Designing a minibinder against a cytidine/deoxycytidylate deaminase family protein

The surface this binder covers is made of strands, neighbouring loops and parts of helices, with acidic and basic side chains scattered among nonpolar ones. It belongs to the target, a cytidine/deoxycytidylate deaminase family protein from an Omnitrophica bacterium. All structures and outcomes here are computed, not measured.

Target sequence: MSRARKGDPITFEEFEAAEKQQLGAKGGDPAAQALAACKKIADEKINNSATYEKLEAKITEIVARELFNHFLPRPDWDEYFMMMAEVAATRSNCIKRRVGAVIVHNKQILSTGYNGTPKGIKNCSDGGCPRCGGGGASGAGLDECLCVHAEENSIVQAAAHGVPIRGGTLYCTLCPCSYCAKSIINAGIEEVVYGGAYAMDVVTRKLFKEAGVVFRKLENPGVSVRPVFHR

Starting binder, a helical chain of 78 residues: MSERARQYVEVALEAIREGNDKYLAAVLRRMARDFIDDGKPEQALRLIEEVRRRGGNLTAEQRRLLDRAERRVLREMQ

Here is the predicted structure of the unmutated complex.
Amino acid sequence: MSRARKGDPITFEEFEAAEKQQLGAKGGDPAAQALAACKKIADEKINNSATYEKLEAKITEIVARELFNHFLPRPDWDEYFMMMAEVAATRSNCIKRRVGAVIVHNKQILSTGYNGTPKGIKNCSDGGCPRCGGGGASGAGLDECLCVHAEENSIVQAAAHGVPIRGGTLYCTLCPCSYCAKSIINAGIEEVVYGGAYAMDVVTRKLFKEAGVVFRKLENPGVSVRPVFHR
Amino acid sequence: MSERARQYVEVALEAIREGNDKYLAAVLRRMARDFIDDGKPEQALRLIEEVRRRGGNLTAEQRRLLDRAERRVLREMQ
Repeated sequence: MSRARKGDPITFEEFEAAEKQQLGAKGGDPAAQALAACKKIADEKINNSATYEKLEAKITEIVARELFNHFLPRPDWDEYFMMMAEVAATRSNCIKRRVGAVIVHNKQILSTGYNGTPKGIKNCSDGGCPRCGGGGASGAGLDECLCVHAEENSIVQAAAHGVPIRGGTLYCTLCPCSYCAKSIINAGIEEVVYGGAYAMDVVTRKLFKEAGVVFRKLENPGVSVRPVFHR
Repeated sequence: MSERARQYVEVALEAIREGNDKYLAAVLRRMARDFIDDGKPEQALRLIEEVRRRGGNLTAEQRRLLDRAERRVLREMQ
């Protein structure tokens, strides 16, 4: 790219620096975006050479906006609330699996939950759950499991604080089990969105369809939360 | 088509294939409300039409449910 004059609103170096600054935040195709932006500038210069400064300012705005939107994409509502469920999951003390849930109505989070031993009972990470501490297989039906599921905890938290959740959407980082499905139905939740690659529970799906609870999997969220833990 | 839009259409089509008209009604109502609340009622209409188009030989009740959902969205646009 040749230099046309001093003082241009954006240079190739400035453009590359902005792109590099954002590279570690997300995936994408920034080279294709940058190339498209350069092509637009060249085409406009050909068509409107008498107003270079006006053209440069407009192209600079377009390029900056496209780069910003590409590298810092705004999550849709499903992605946003699933990310919030993932944040709730970071509080889980379960050594086998961390699960989070949020209950949403009218785009507002009404309640959150994560899996763990009940309030006042020793944390799973401290040996409070015999199933988790005993080395049993994940998902095995052990009678001694003391952990409460994230979705159940989100419902119970709402009840404890007197927050109505009827008509809401429950976001959970994995598919609810059939036990929690019964509680979800009776709480008046009308939609469940679950994430991850976990197998769908056939009984849960059957219960939700019979009850009229909309049941959807979020297969490919565009953005996810990676928790950073410090001891 | 966004992943959320795709999911609603797929769940509605599944309800149609299974003959589960109660569930279809729940899905269509939730889909319409969601996109209306997002300020995208035109997209809700397009999704209802996509379900109608891909649903194959719809029963009279299934056509009634789709028409009802469409009328609901159109009222919100007026």

Each round mutates the best binder so far, called the incumbent, and is compared with it.

1. Problem: Binder Gln7 hydrogen-bonds to the backbone of target Lys217, while Arg29 and Asp34 form salt bridges with target Glu190 and Lys107, respectively. What follows from leucine in place of Gln7, glutamate in place of Arg29 and arginine in place of Asp34?

Solution: The variant ranks far lower, with no dependable binding pose. Leucine's side chain cannot hydrogen-bond, and the charge reversals probably turn attraction into repulsion.

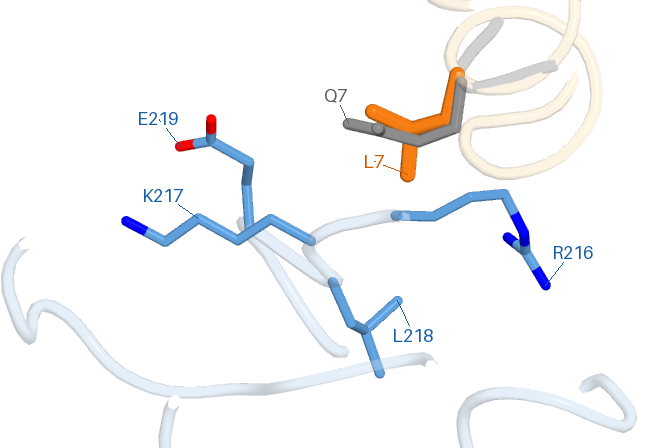
Leucine (orange) in place of Gln7 (gray), overlaid on the incumbent's pose near target Arg216 and Lys217 (blue). Each close-up shows one of several predicted models, with close polar atoms joined by dashes; a bond that most other predictions lack is treated as absent in the text.

2. Problem: In the binder's first helix, Glu3 grazes target Leu218 and Glu219, Arg4 rests on target Asp78, and Val11 grazes target Phe215 and Arg216. How do leucine in place of Glu3, tyrosine in place of Arg4 and alanine in place of Val11 fare?

Solution: They rank lower. Tyr4 packs against target Asp78 and Arg216, but Leu3 only brushes target Glu219 and Ala11 loses contact. The added packing may not repay the losses.

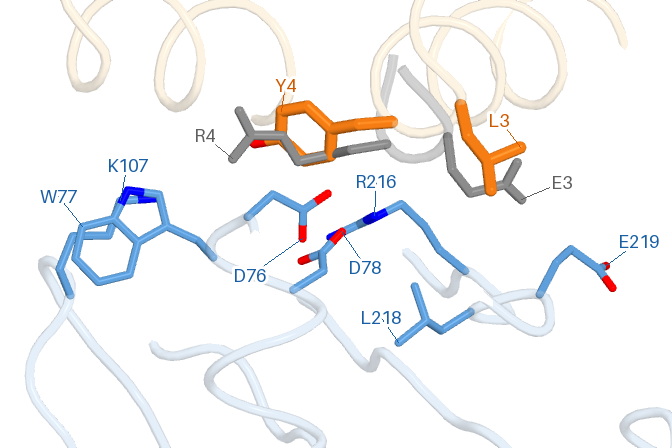
Tyrosine in place of Arg4 and leucine in place of Glu3, near target Asp78, Arg216 and Glu219.

3. Problem: Binder Asn20, in a loop, skims target Lys209, Ala26 sits against target Gly212, and Arg29 pairs with target Glu190. What about glycine in place of Asn20, threonine in place of Ala26 and isoleucine in place of Arg29?

Solution: This design ranks far lower and cannot be placed reliably. Branched threonine may crowd the target's backbone, and isoleucine offers its glutamate no charge.

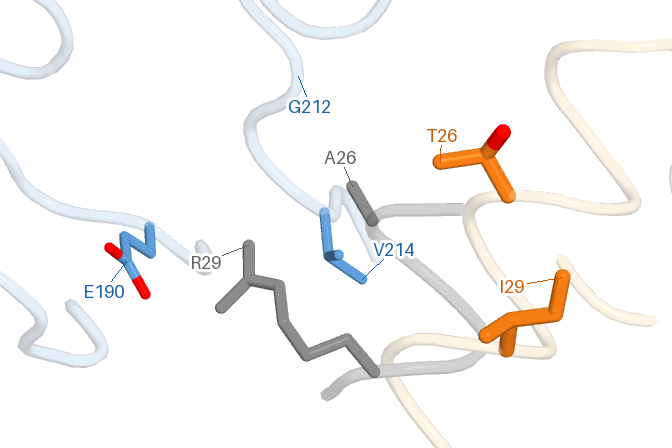
Threonine in place of Ala26 and isoleucine in place of Arg29, overlaid near target Gly212 and Glu190.

4. Problem: Binder Arg4 meets target Asp78 but lies near like-charged Lys107. Lys22 hydrogen-bonds to the backbone of target Glu210, and Arg33 pairs with target Glu190. What comes of leucine in place of Arg4, methionine in place of Lys22 and alanine in place of Arg33?

Solution: The result ranks far lower, its pose uncertain. Lost polar contacts plausibly outweigh any relief from repulsion.

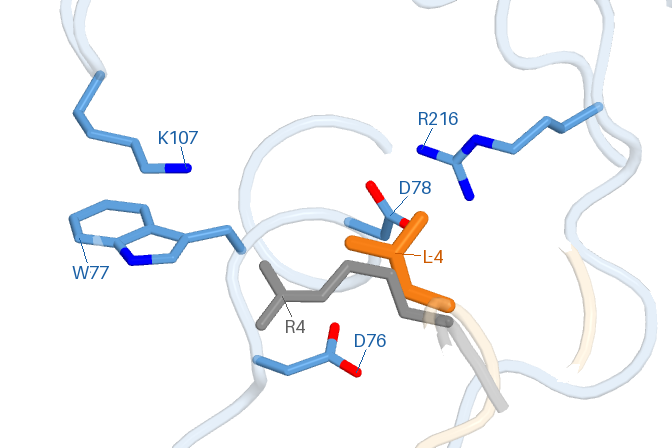
Leucine in place of Arg4, overlaid near target Asp78 and Lys107.

5. Problem: Binder Glu3 lightly touches target Leu218 and Glu219, Glu14 bridges target Arg205 and Lys209, and Arg33 pairs with target Glu190. Where do aspartate in place of Glu3, isoleucine in place of Glu14 and glutamine in place of Arg33 rank?

Solution: Far lower, and no trustworthy pose emerges. One likely cost is that isoleucine leaves the target's basic patch short of an acidic partner.

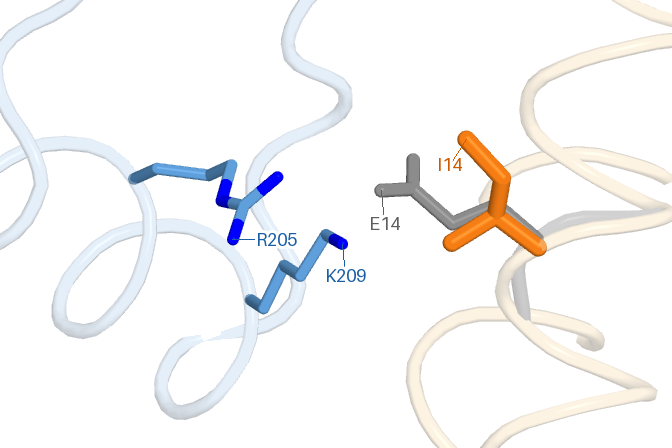
Isoleucine in place of Glu14, overlaid near target Arg205 and Lys209.

6. Problem: In the binder's second helix, Lys22 bonds to target Glu210, Tyr23 lies against target Lys209 and Val214, and Asp38 pairs with target Lys107. What happens with leucine in place of Lys22, alanine in place of Tyr23 and arginine in place of Asp38?

Solution: The design ranks far lower and has no clear placement. Removing the ring probably leaves a gap, while arginine may repel the target's lysine.

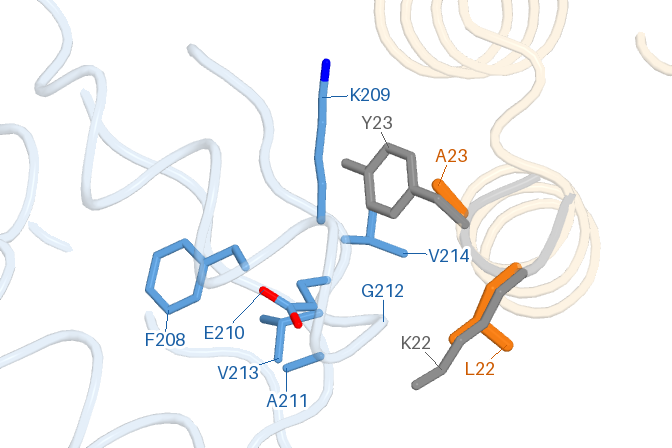
Alanine in place of Tyr23 and leucine in place of Lys22, overlaid near target Lys209, Glu210 and Val214.

7. Problem: Binder Arg30 hydrogen-bonds to target Gly167 and Thr169 and forms salt bridges with Glu190 and Glu191. Binder Glu14 pairs with target Arg205 and Lys209, and Asp34 with target Lys107. What of tyrosine in place of Glu14, proline in place of Arg30 and serine in place of Asp34?

Solution: Together they rank far lower, without a credible pose. Each removes a complementary charge, and proline may also distort the helix.

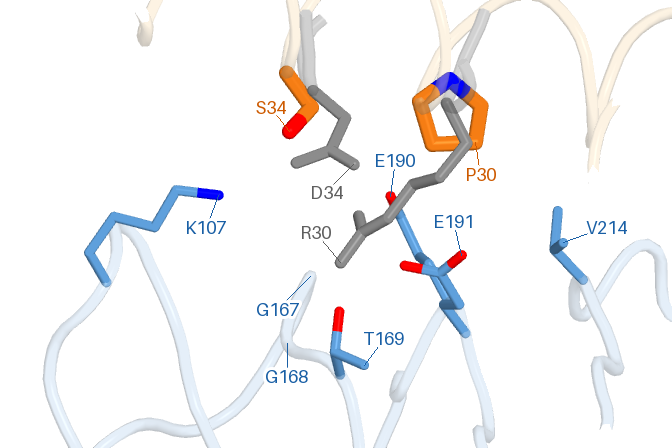
Proline in place of Arg30 and serine in place of Asp34, overlaid near target Lys107, Glu190 and Glu191.

8. Problem: Binder Glu3 just reaches target Leu218 and Glu219, Val11 skims target Phe215 and Arg216, and Arg29 pairs with target Glu190. How do glutamine in place of Glu3, arginine in place of Val11 and lysine in place of Arg29 compare?

Solution: The variant ranks higher and becomes the incumbent. Gln3 packs against target Leu218 and Glu219, hydrogen-bonding to the latter's backbone. Arg11 lies on target Phe215 and bonds to its backbone, despite like-charged Arg205 nearby. These gains may outweigh the lost salt bridge, as Lys29 only grazes target Glu190.

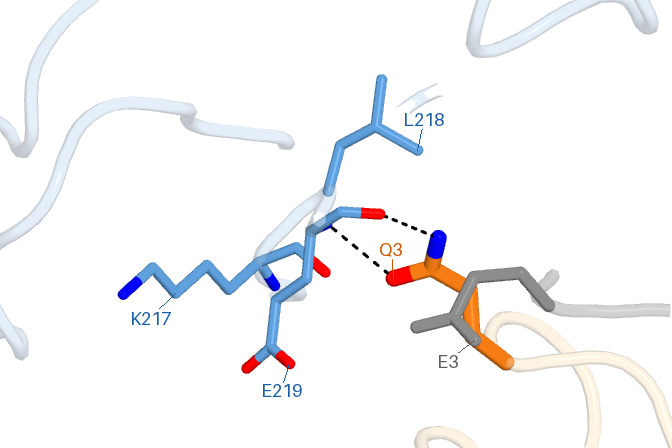
Glutamine in place of Glu3, near target Leu218 and Glu219.

9. Problem: Binder Gln3 now holds target Leu218 and Glu219, Arg4 leans on target Arg216, and Arg33 hydrogen-bonds to target Asn106. What results from tyrosine in place of Gln3, aspartate in place of Arg4 and asparagine in place of Arg33?

Solution: This combination ranks lower. Tyr3 shifts to target Trp77 and Asp78, Asp4 makes a backbone hydrogen bond with that aspartate, and Asn33 loses contact. Binder Arg11 also loses its backbone bond, suggesting a looser fit along the target's strand.

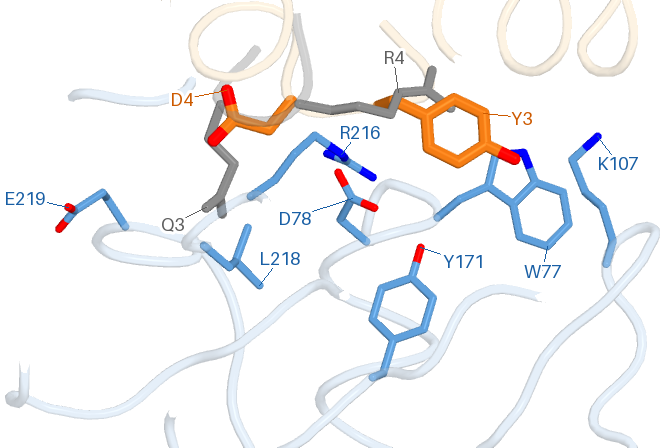
Tyrosine in place of Gln3 and aspartate in place of Arg4, near target Trp77 and Asp78, with the incumbent overlaid on the new pose.

10. Problem: Binder Arg33 bonds to target Asn106, Asp37 brushes target Lys107, and Arg68 has no lasting contact. What do lysine in place of Arg33, glutamine in place of Asp37 and glutamate in place of Arg68 bring?

Solution: The design ranks higher, and all three mutations carry forward. Gln37 takes over hydrogen bonding to target Asn106, while Lys33 skims target His105 and Gly167. Glutamine's longer reach may suit this loop, though its effect is not isolated.

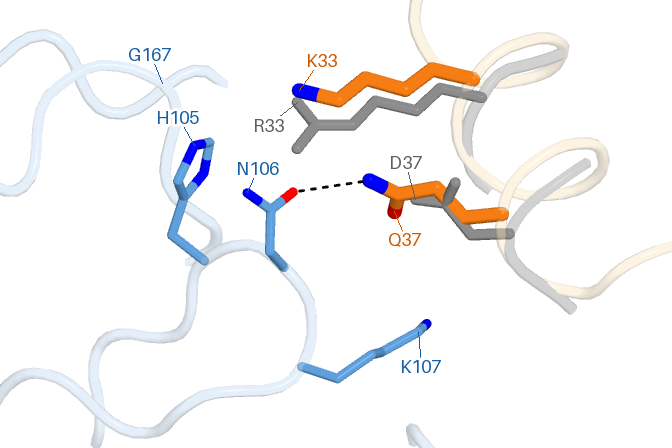
Lysine in place of Arg33 and glutamine in place of Asp37, near target His105, Asn106 and Lys107.

11. Problem: Binder Gln3 and Gln7 bond to the target's backbone at Glu219 and Lys217, while binder Pro41 is off the interface. How does the design fare with proline in place of Gln3, aspartate in place of Gln7 and glutamate in place of Pro41?

Solution: It ranks lower. Pro3 loses contact, and Asp7 trades the backbone bond for a salt bridge with target Arg216. The glutamines' hydrogen bonds appear to be worth more.

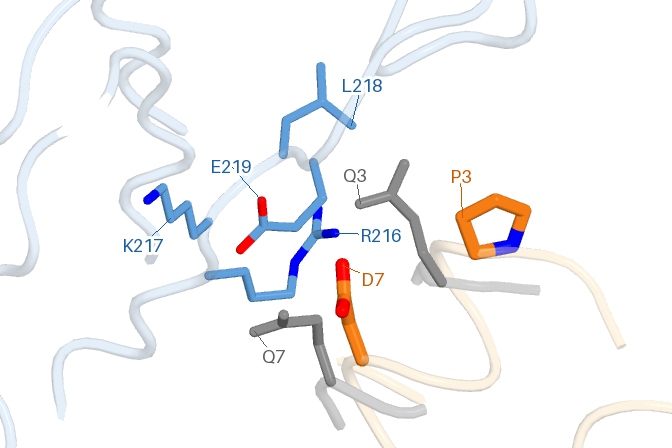
Aspartate in place of Gln7 and proline in place of Gln3, near target Arg216, Lys217 and Glu219.

12. Problem: Binder Ile16, Gln43 and Ala60 make no persistent target contact. What is the effect of valine in place of Ile16, glutamate in place of Gln43 and proline in place of Ala60?

Solution: The ranking is about level, and the incumbent stays. The new residues also sit outside the interface, which probably explains the tie.

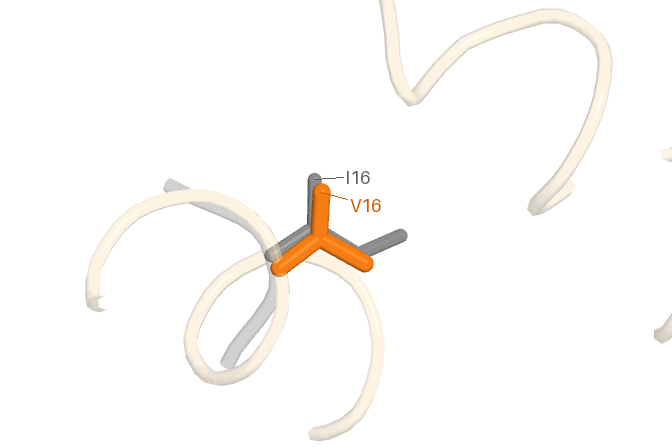
Valine in place of Ile16, with no target residue close enough to draw.

13. Problem: Binder Gln7 bonds to target Lys217, Tyr8 hydrogen-bonds to target Glu191 while covering Val214 and Arg216, and binder Val27 grazes that valine. What follows from aspartate in place of Gln7, arginine in place of Tyr8 and leucine in place of Val27?

Solution: The variant ranks lower. Leu27 packs against target Val214, but Asp7 and Arg8 make no stable contact, and binder Gln3 loses its hold. The first helix seems to slip from the strand.

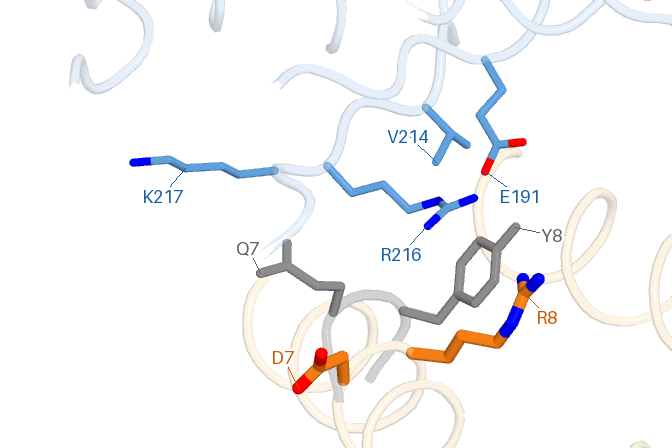
Arginine in place of Tyr8 and aspartate in place of Gln7, near target Glu191, Val214 and Arg216.

14. Problem: In the binder's third and fourth helices, Glu50, Arg54 and Glu76 lack regular target partners. Where do isoleucine in place of Glu50, glutamine in place of Arg54 and alanine in place of Glu76 rank?

Solution: Roughly even with the incumbent, which is kept. None engages the target, so these charges seem dispensable for predicted binding.

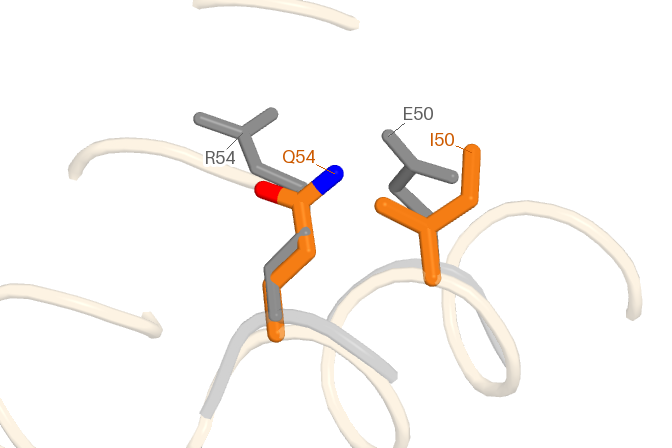
Isoleucine in place of Glu50 and glutamine in place of Arg54, with no target residue in drawing range.

15. Problem: Binder Arg4 touches target Arg216, Glu14 bridges target Arg205 and Lys209, and Arg30 links target Gly167, Thr169, Glu190 and Glu191. What about glutamine in place of Arg4, aspartate in place of Glu14 and lysine in place of Arg30?

Solution: These mutations rank lower. Gln4 keeps the packing, but Asp14 loses its partners, presumably being too short. Lys30 retains only target Glu191 and Val214, probably because its amine cannot span the network as arginine's broad tip does.

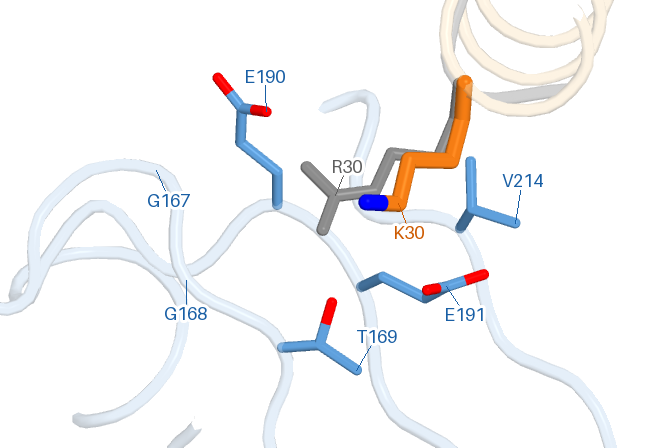
Lysine in place of Arg30, near target Thr169, Glu190 and Glu191.

16. Problem: Binder Glu18 pairs with target Lys209, Lys33 skims target His105 and Gly167, and Gln37 bonds to target Asn106. What comes of tyrosine in place of Glu18, tryptophan in place of Lys33 and leucine in place of Gln37?

Solution: A lower rank. Tyr18 finds no partner, Trp33 brushes target Asn106, and Leu37 rests on target Lys107. Binder Glu14 also loses its bridge to target Arg205. Hydrophobic bulk seems a poor substitute for polar pairing here.

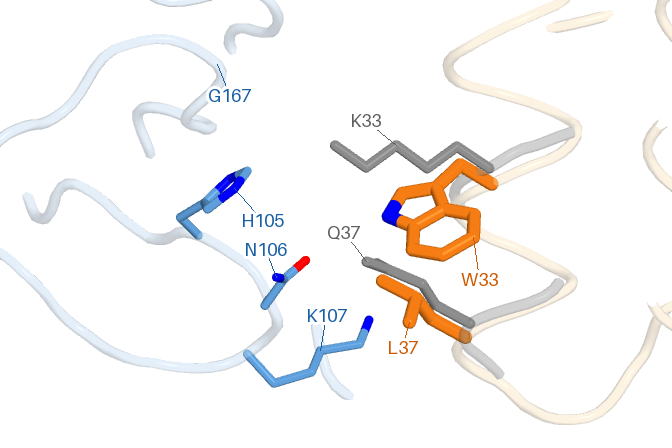
Leucine in place of Gln37 and tryptophan in place of Lys33, near target Asn106 and Lys107.

17. Problem: Binder Lys22 bonds to target Glu210, Tyr23 nestles against target Lys209, Gly212, Val214 and Phe215, and Arg30 holds its network around target Glu191. How do leucine in place of Lys22, tryptophan in place of Tyr23 and tyrosine in place of Arg30 fare?

Solution: They rank far lower, leaving the pose unresolved. Tyrosine cannot replace arginine's salt bridges, leucine cannot donate lysine's hydrogen bond, and tryptophan may be too large.

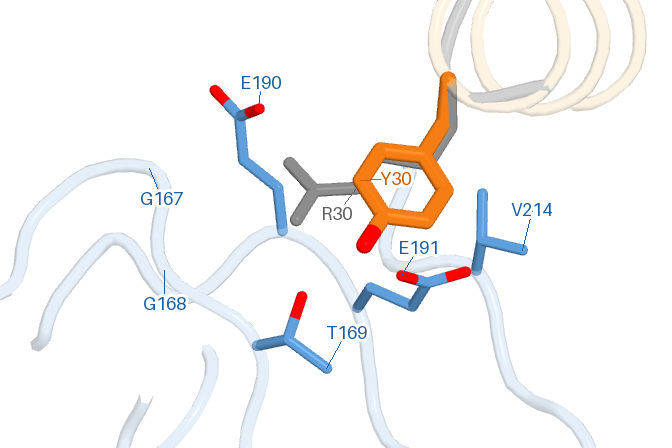
Tyrosine in place of Arg30, overlaid near target Thr169, Glu190 and Glu191.

The best design overall comes from round 10 and ranks far higher than the start, with a confidently predicted interface. It carries the new residues Gln3, Arg11, Lys29, Lys33, Gln37 and Glu68.

Final sequence: MSQRARQYVERALEAIREGNDKYLAAVLKRMAKDFIQDGKPEQALRLIEEVRRRGGNLTAEQRRLLDEAERRVLREMQ

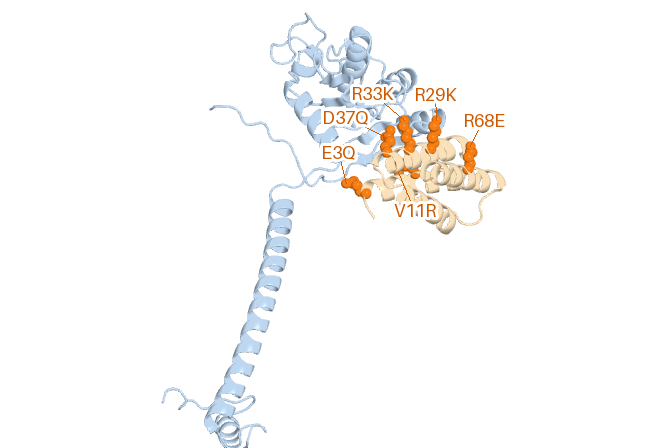
The final complex, with the target pale blue, the binder pale orange and side chains that differ from the start as orange spheres.

What does this target want from a binder? Mutations came in groups, so individual roles are inferred. On the first helix, the predictions favor long hydrogen-bonding side chains, Gln3, Gln7 and Arg11, along the target's backbone from Phe215 to Glu219. They also favor aromatic Tyr8 over target Val214 and Arg216, and the long acids Glu14 and Glu18 facing the basic patch at target Arg205 and Lys209.

On the second helix, they favor a donor, Lys22, at target Glu210, with aromatic Tyr23 and small Ala26 beside target Gly212. Arg30 suits target Glu190 and Glu191, the amide of Gln37 suits target Asn106, and acidic Asp34 and Asp38 suit target Lys107. The predictions argue against reversing these charges, shortening side chains that must reach a partner, putting proline in the contacting helices, and exchanging polar contacts for hydrophobic bulk.